# Mutating a minibinder against a Chryseobacterium protein

The target is the secretion system C-terminal sorting domain-containing protein from Chryseobacterium.

Target sequence: MKKLLLSAVLMTGTLFHAQSAELLSTTWYLRKVIKSNITYMPPQNNEIGSPTLTFTPTSGSSGTTTNMSSPICGTSIWAMIYLNEITASQFSFWTAGVGNNSTCTQPGNISFFNQYSNYFAFSNLHNYEITYSGNTKNLVLTNDYGDKAFYDSAFLGTKEESGTSKATSIKIYPNPVKDSFLEVKGAERMEWTKIYNAEGKLIQQNSADSGIDVSGLPKGGYFLEIKSQKGISRHSFIKE

Starting binder: MLRPGYILGPDSEQYALVVEIHELHGEVKDRAEAKRAKARFQRVAERYSVEGMPAERAKEELREIIEELKELRDR

Predicted starting complex, target first:
Amino acid sequence: MKKLLLSAVLMTGTLFHAQSAELLSTTWYLRKVIKSNITYMPPQNNEIGSPTLTFTPTSGSSGTTTNMSSPICGTSIWAMIYLNEITASQFSFWTAGVGNNSTCTQPGNISFFNQYSNYFAFSNLHNYEITYSGNTKNLVLTNDYGDKAFYDSAFLGTKEESGTSKATSIKIYPNPVKDSFLEVKGAERMEWTKIYNAEGKLIQQNSADSGIDVSGLPKGGYFLEIKSQKGISRHSFIKE
Amino acid sequence: MLRPGYILGPDSEQYALVVEIHELHGEVKDRAEAKRAKARFQRVAERYSVEGMPAERAKEELREIIEELKELRDR
């Protein structure tokens, strides 16, 4: 991985470690939870979806806080964290909660939702460790009880089509983009695109078959995910 | 003190009040007062999520904590 530019948010007497920068800039996909040596796998269905874990600055903050969010069952598990409470190996919740109005109705989905939300519910302090397997980042969280939640950076929404050679052949241009549109080369039957800002917040998504309209984006760096018939590709681009 | 079942989703009024409390808490210079205000917030959250305090009563108490924090921030 080429190092992401962590520009104006790095302060002279206070440095984020590479681990914390990776934690905050990555969309993490939940793979399993281990509680008391019992493994709980996310059910594969539309009610559960594909739970993620992300960290996004609060909109009213001068960059001193971030929200942790994990969507599941049409609601979210969330926490608020001061950035100075995130170290190279730990973070602490200022507070946390889970939304009501879960849309999960199947007993297995409800059971998993309860196990996953309970992993967070009784522990403010979480250890984290990031490791690498090829192009995939792996994240393991450990709470005060020694229970663990496992994530990685691979979006697994496609089956055989993770035949990644086709997805990795997808290109975007121009980059930098000065005009209103990014073009996509090599994608077959694009289904959707998603644009995230440098902080990892989803700021735009489109259903696909046209160029990607970026005219509304301020100058800066962005991430783009493209879902096509053959899988999901990830790109970065610069808007000028 | 974190408990599943807070009625706090990203779009709820309760969530918006908690976000504001969190931001204001970080802005208070007097850290002892900030700690007391957070303890008051934690007691409201507990009474709501564990003891069944009605949602409108909880929101009113959260608004009171916001006013306290604004005063502390401005000192």

Every structure and change in binding described here is computed rather than measured.

## The N-terminal loop and helix 1

Does G26E hurt binding? Yes, predicted binding falls sharply. In the starting design, our first parent, Gly26 of helix 1 hydrogen-bonds through its backbone to target Tyr82. The glutamate variant cannot be placed reliably on the target, perhaps because this close approach leaves no room for a charged side chain.

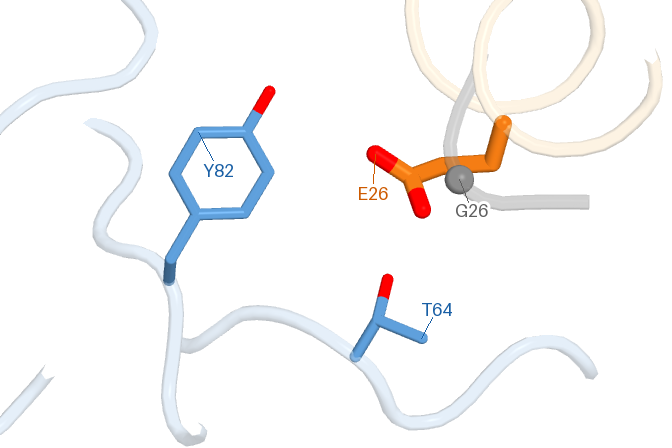
G26E beside target Thr64 and Tyr82, with the old side chain gray, the new one orange and target residues blue. Here and below, any dashes link polar atoms that lie close in one sampled model; the text counts only contacts that most of the models share.

Which way does R3L shift affinity? Neither way; predicted affinity is about the same, and the parent stays. The binder's loop residue Arg3 only grazes target Ala121 and Phe122, and leucine makes no lasting contact, so little seems to be at stake.

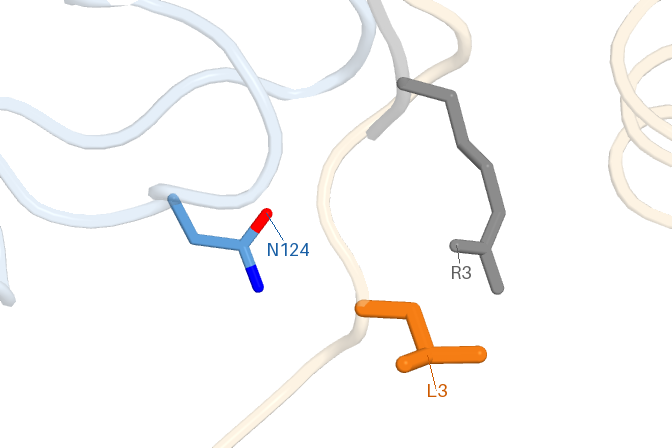
R3L near target Asn124, with the old binder overlaid on the new pose.

Is it true that the Y6H variant binds more poorly than the parent? Yes, it is predicted to. The binder's loop residue Tyr6 rests against target Trp78, whereas histidine leaves the binding arrangement uncertain. Its polar ring may be a poor partner for this aromatic surface.

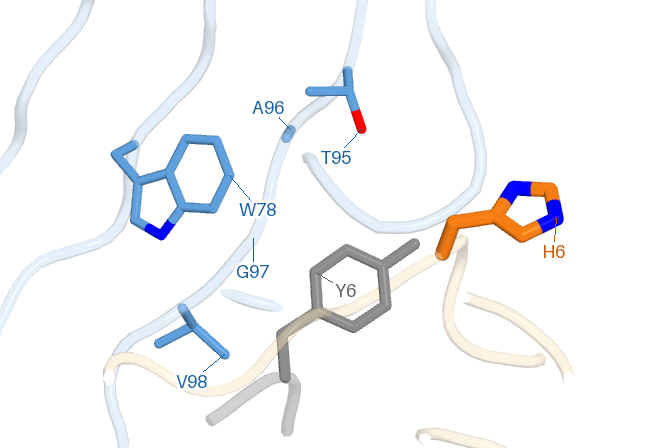
Y6H overlaid on the earlier pose, near target Trp78 and Thr95 through Val98.

Does H22T sacrifice binding strength? Yes, a great deal in the prediction. His22 of helix 1 nestles among target Thr65, Met80, Tyr82 and Trp94, and its backbone hydrogen-bonds to Tyr82. Threonine yields no dependable pose, possibly because it gives up the ring's packing while bringing a hydroxyl into largely nonpolar surroundings.

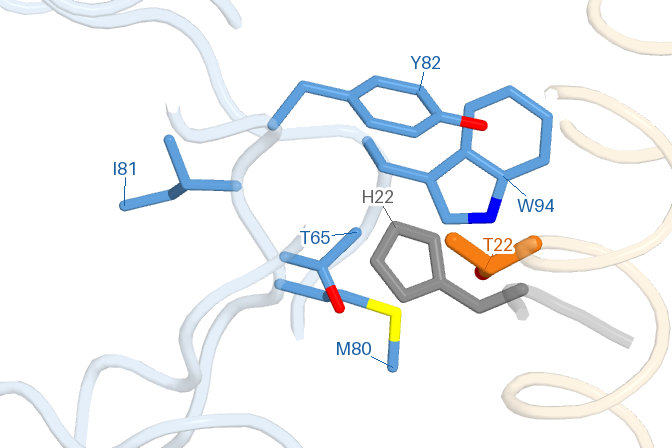
H22T among target Thr65, Met80, Tyr82 and Trp94.

Is H22V a gain, a loss or neutral? A predicted gain, and this variant becomes the parent. Valine lets go of target Thr65 but keeps Met80, Tyr82, Trp94 and the backbone hydrogen bond. The pose shifts: binder Glu23 now packs against target Ser61, while binder Tyr15 and Val18 lose their packing with target Met80. Valine has threonine's shape with a methyl in place of the hydroxyl, which suggests that a small side chain here needs to be nonpolar.

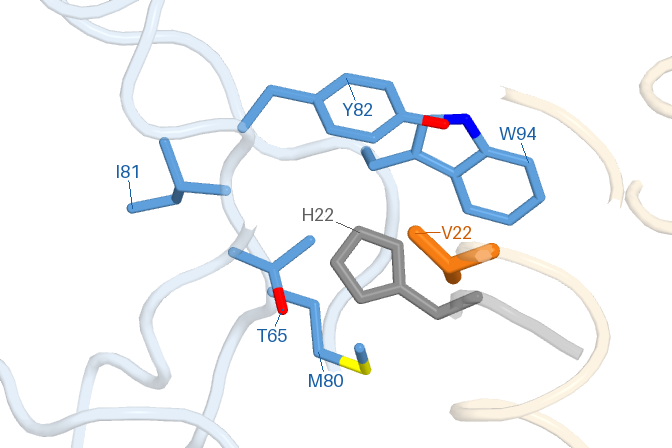
H22V among target Thr65, Met80, Tyr82 and Trp94.

## Helix 2 and loop position 6

Does F41L weaken binding? Yes, modelled binding is far weaker. Phe41 of helix 2 lies against target Trp94 and Thr95, and with leucine no convincing complex forms. Leucine is also hydrophobic, so the ring's size and flat face probably matter.

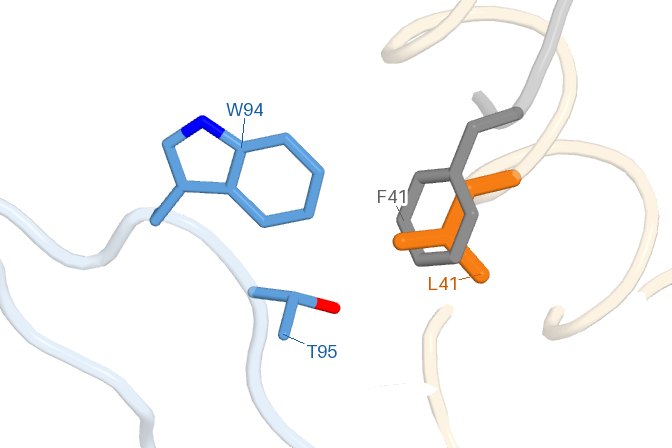
F41L beside target Trp94 and Thr95.

In which direction does K38Y move affinity? Steeply downward, by prediction. Lys38 of helix 2 leans on target Trp94, while the tyrosine variant has no well-defined placement. A flexible lysine can lay its carbon chain and positive charge along an indole ring, a fit that tyrosine may be unable to copy.

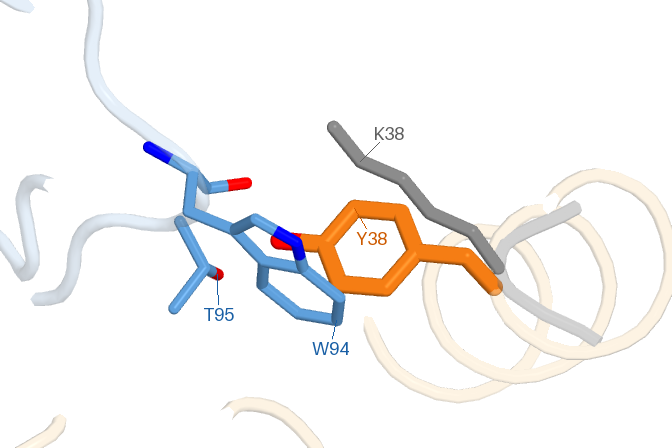
K38Y overlaid on the earlier pose, beside target Trp94 and Thr95.

Would you agree with a colleague who expects Y6V to weaken binding? No, computed binding is comparable, and the parent is retained. In the parent's shifted pose, binder Tyr6 contacts target Gly97, Val98, Ser117, Phe120 and Ala121, and hydrogen-bonds to the backbones of Ser117 and Ala121. Valine merely brushes Val98. The contacts do not explain why losing so much costs so little.

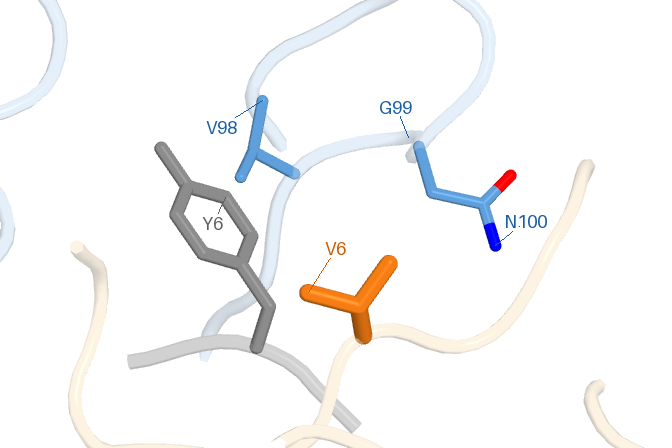
Y6V near target Val98, Gly99 and Asn100, with the old binder overlaid on the new pose.

Does K38G give up binding strength? Yes, the predicted cost is large. Glycine removes the binder side chain that meets target Trp94, and the complex becomes uncertain. Its flexibility may also loosen helix 2.

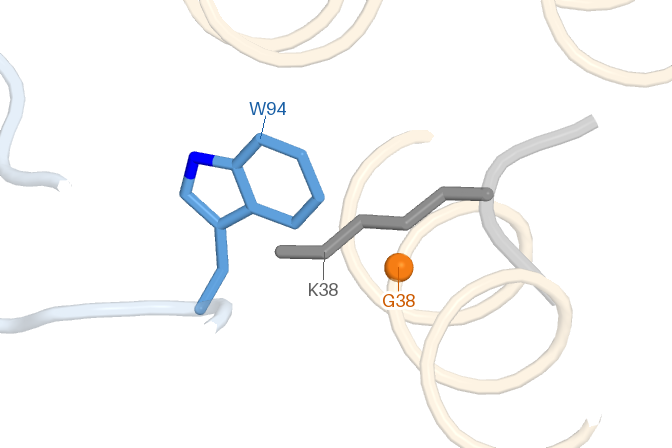
K38G beside target Trp94.

## Along the binding helices

Should V19A count as a gain, a loss or neutral? A computed gain, and it is carried forward. Val19 of helix 1 touches target Thr58 and Met80; alanine keeps only Met80. Meanwhile binder Tyr15 gains packing with target Asn67 and Met80, and binder Arg3 with target Phe122. The smaller side chain may let its neighbors settle closer.

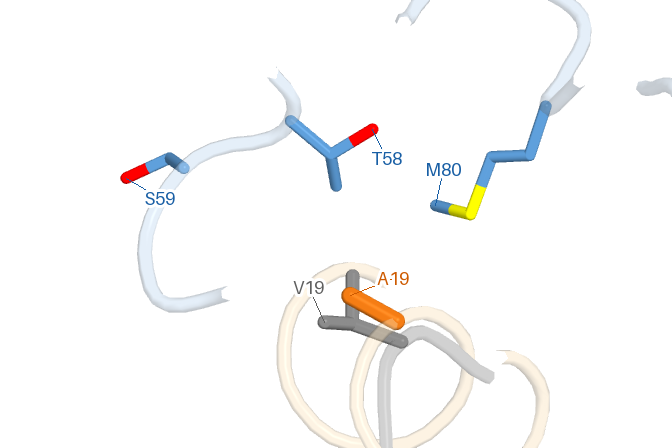
V19A near target Thr58, Ser59 and Met80.

Does I21E harm binding? Yes, severely in the model. Ile21 of helix 1 sits against target Trp94, and the glutamate variant finds no reliable pose. Trading a hydrocarbon for a carboxylate that prefers water probably spoils this packing.

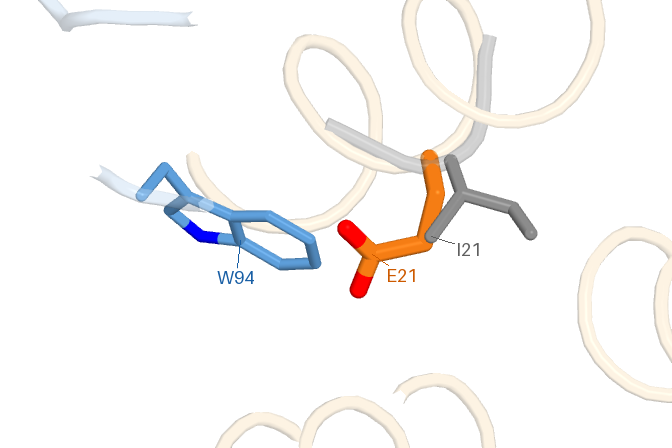
I21E overlaid on the earlier pose, beside target Trp94.

Where does V18K send affinity? Far lower, according to the prediction. In the current parent, Val18 of helix 1 contacts target Trp78 and Met80. With lysine the binder's placement is unresolved, plausibly because a long, charged side chain is costly to bury there.

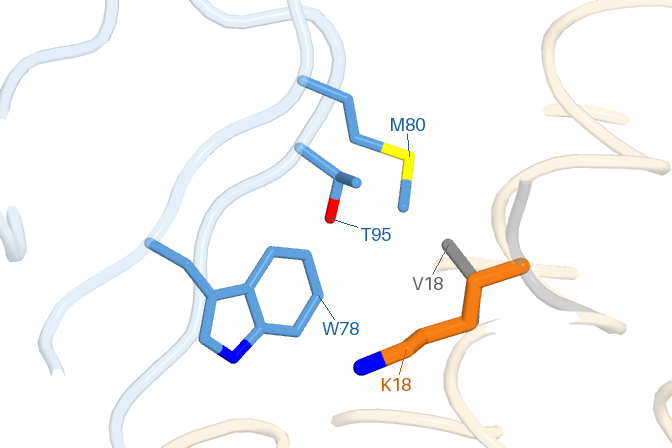
V18K overlaid on the earlier pose, near target Trp78, Met80 and Thr95.

Is the K38W variant a poorer binder than the parent? Yes, it is predicted to be much poorer. Binder Lys38 still rests on target Trp94 in the parent, and tryptophan produces no trustworthy complex. Together with tyrosine and glycine, this suggests that the site accepts neither aromatic bulk nor an empty space.

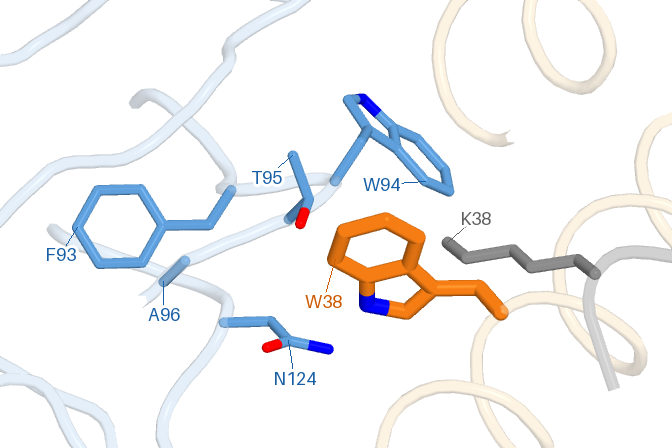
K38W near target Phe93 through Ala96 and Asn124.

Does Y15Q cost binding strength? Yes, predicted strength drops. Tyr15 of helix 1 hydrogen-bonds to target Asn67 and packs against it, Trp78 and Met80. Glutamine only skims Met80, while binder Pro4 loses target Phe122 and binder Tyr6 loses target Val98. A flexible amide apparently cannot replace the broad ring.

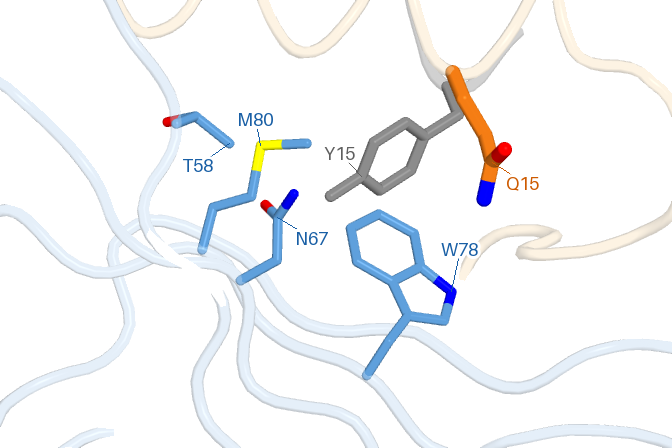
Y15Q near target Thr58, Asn67, Trp78 and Met80.

## From the N-terminus into helix 1

Is R3M favorable, unfavorable or neutral? Neutral in the prediction, so it is not kept. Binder Arg3 contacts target Phe122, whereas methionine reaches Ala96, Phe120 and Ala121. The pose moves and binder Tyr6 loses target Ala121, so the changes may cancel.

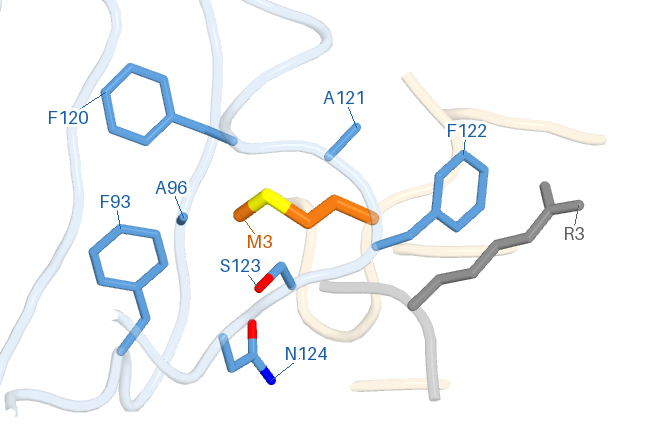
R3M near target Ala96, Phe120, Ala121 and Phe122.

Does L8K hurt binding? No, predicted binding improves greatly, making this the new parent. The binder's loop residue Leu8 lightly touches target Trp78, Gly97 and Val98, and lysine just grazes Val98. As the pose shifts, binder Leu2 gains target Ala121 and Phe122, and binder Arg3 hydrogen-bonds to the backbone of target Phe93. Binder Arg3 and Pro4 leave target Phe122, and binder Tyr15 stops packing against target Asn67. Lysine's own contacts do not explain the benefit, which may come from this rearrangement.

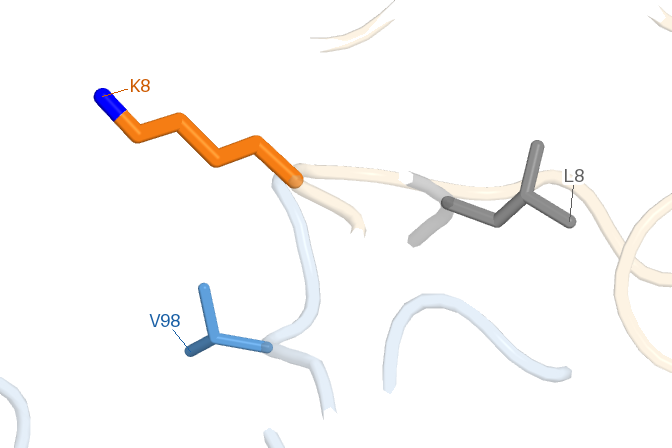
L8K near target Val98, with the old binder overlaid on the new pose.

Does S12D push affinity up or down? Neither; expected affinity is similar, and serine stays. Ser12 of helix 1 contacts target Gly220, Gly221 and Tyr222 and hydrogen-bonds to the backbones of Ala198 and Gly221. Aspartate holds no steady contact. Binder Leu2 also loses target Ala121, and binder Tyr15 loses target Ala198 and Gly221. These losses leave the unchanged outcome unexplained.

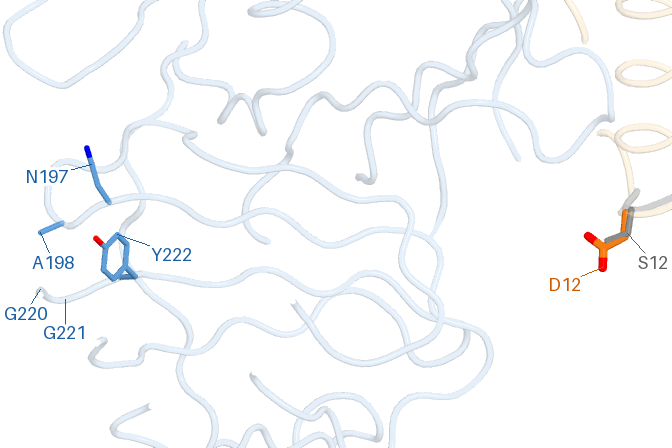
S12D near target Ala198, Gly220, Gly221 and Tyr222.

Is it true that the R3Q variant binds less well than the parent? No, modelled binding is comparable, and the parent stands. Binder Arg3 contacts target Phe93, Ala121 and Ser123, with hydrogen bonds to Asn124 and the Phe93 backbone. Glutamine packs against target Ala121 and Asn124 and preserves a backbone-to-backbone bond with Ala121, while binder Glu23 gains a hydrogen bond to the backbone of target Ser61. As with leucine and methionine, side-chain identity seems to matter little here.

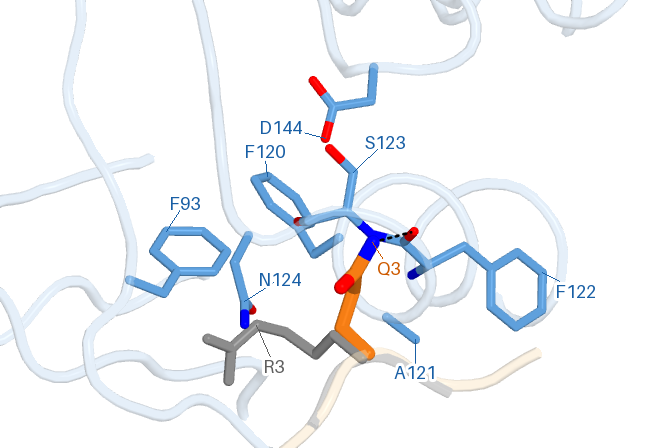
R3Q near target Phe93, Ala121, Ser123 and Asn124.

## The whole interface

The best variant overall is L8K/V19A/H22V, predicted to bind far better than the starting design.

Its sequence: MLRPGYIKGPDSEQYALVAEIVELHGEVKDRAEAKRAKARFQRVAERYSVEGMPAERAKEELREIIEELKELRDR

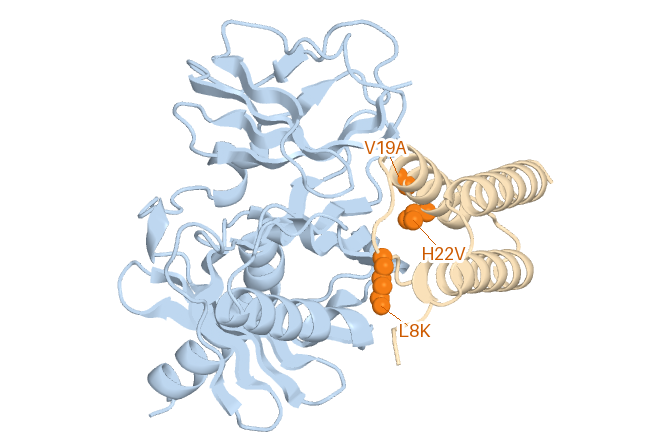
The final complex, with the target pale blue, the binder pale orange and side chains that differ from the start as orange spheres.

The predictions favor a binder whose helices cover target Trp78, Met80, Tyr82 and Trp94. Around Trp94, they prefer the binder's hydrophobic Ile21, aromatic Phe41 and long, flexible Lys38. Around target Trp78 and Met80, they prefer the binder's aromatic Tyr15, nonpolar Val18 and small Ala19. Beside target Tyr82, they favor compact, nonpolar Val22 and tiny Gly26 on the binder, both making backbone hydrogen bonds.

In the binder's loop, lysine is strongly favored over leucine at position 8, probably indirectly. Position 3 accepts every replacement tried, and Y6V and S12D are tolerated despite lost contacts, so a well-connected residue is not necessarily essential.

The predictions argue against the charged replacements V18K, I21E and G26E, threonine at binder position 22, losing the rings at 15 or 41, and aromatics or glycine at 38. Histidine at binder position 6 is also disfavored, at least in the starting design.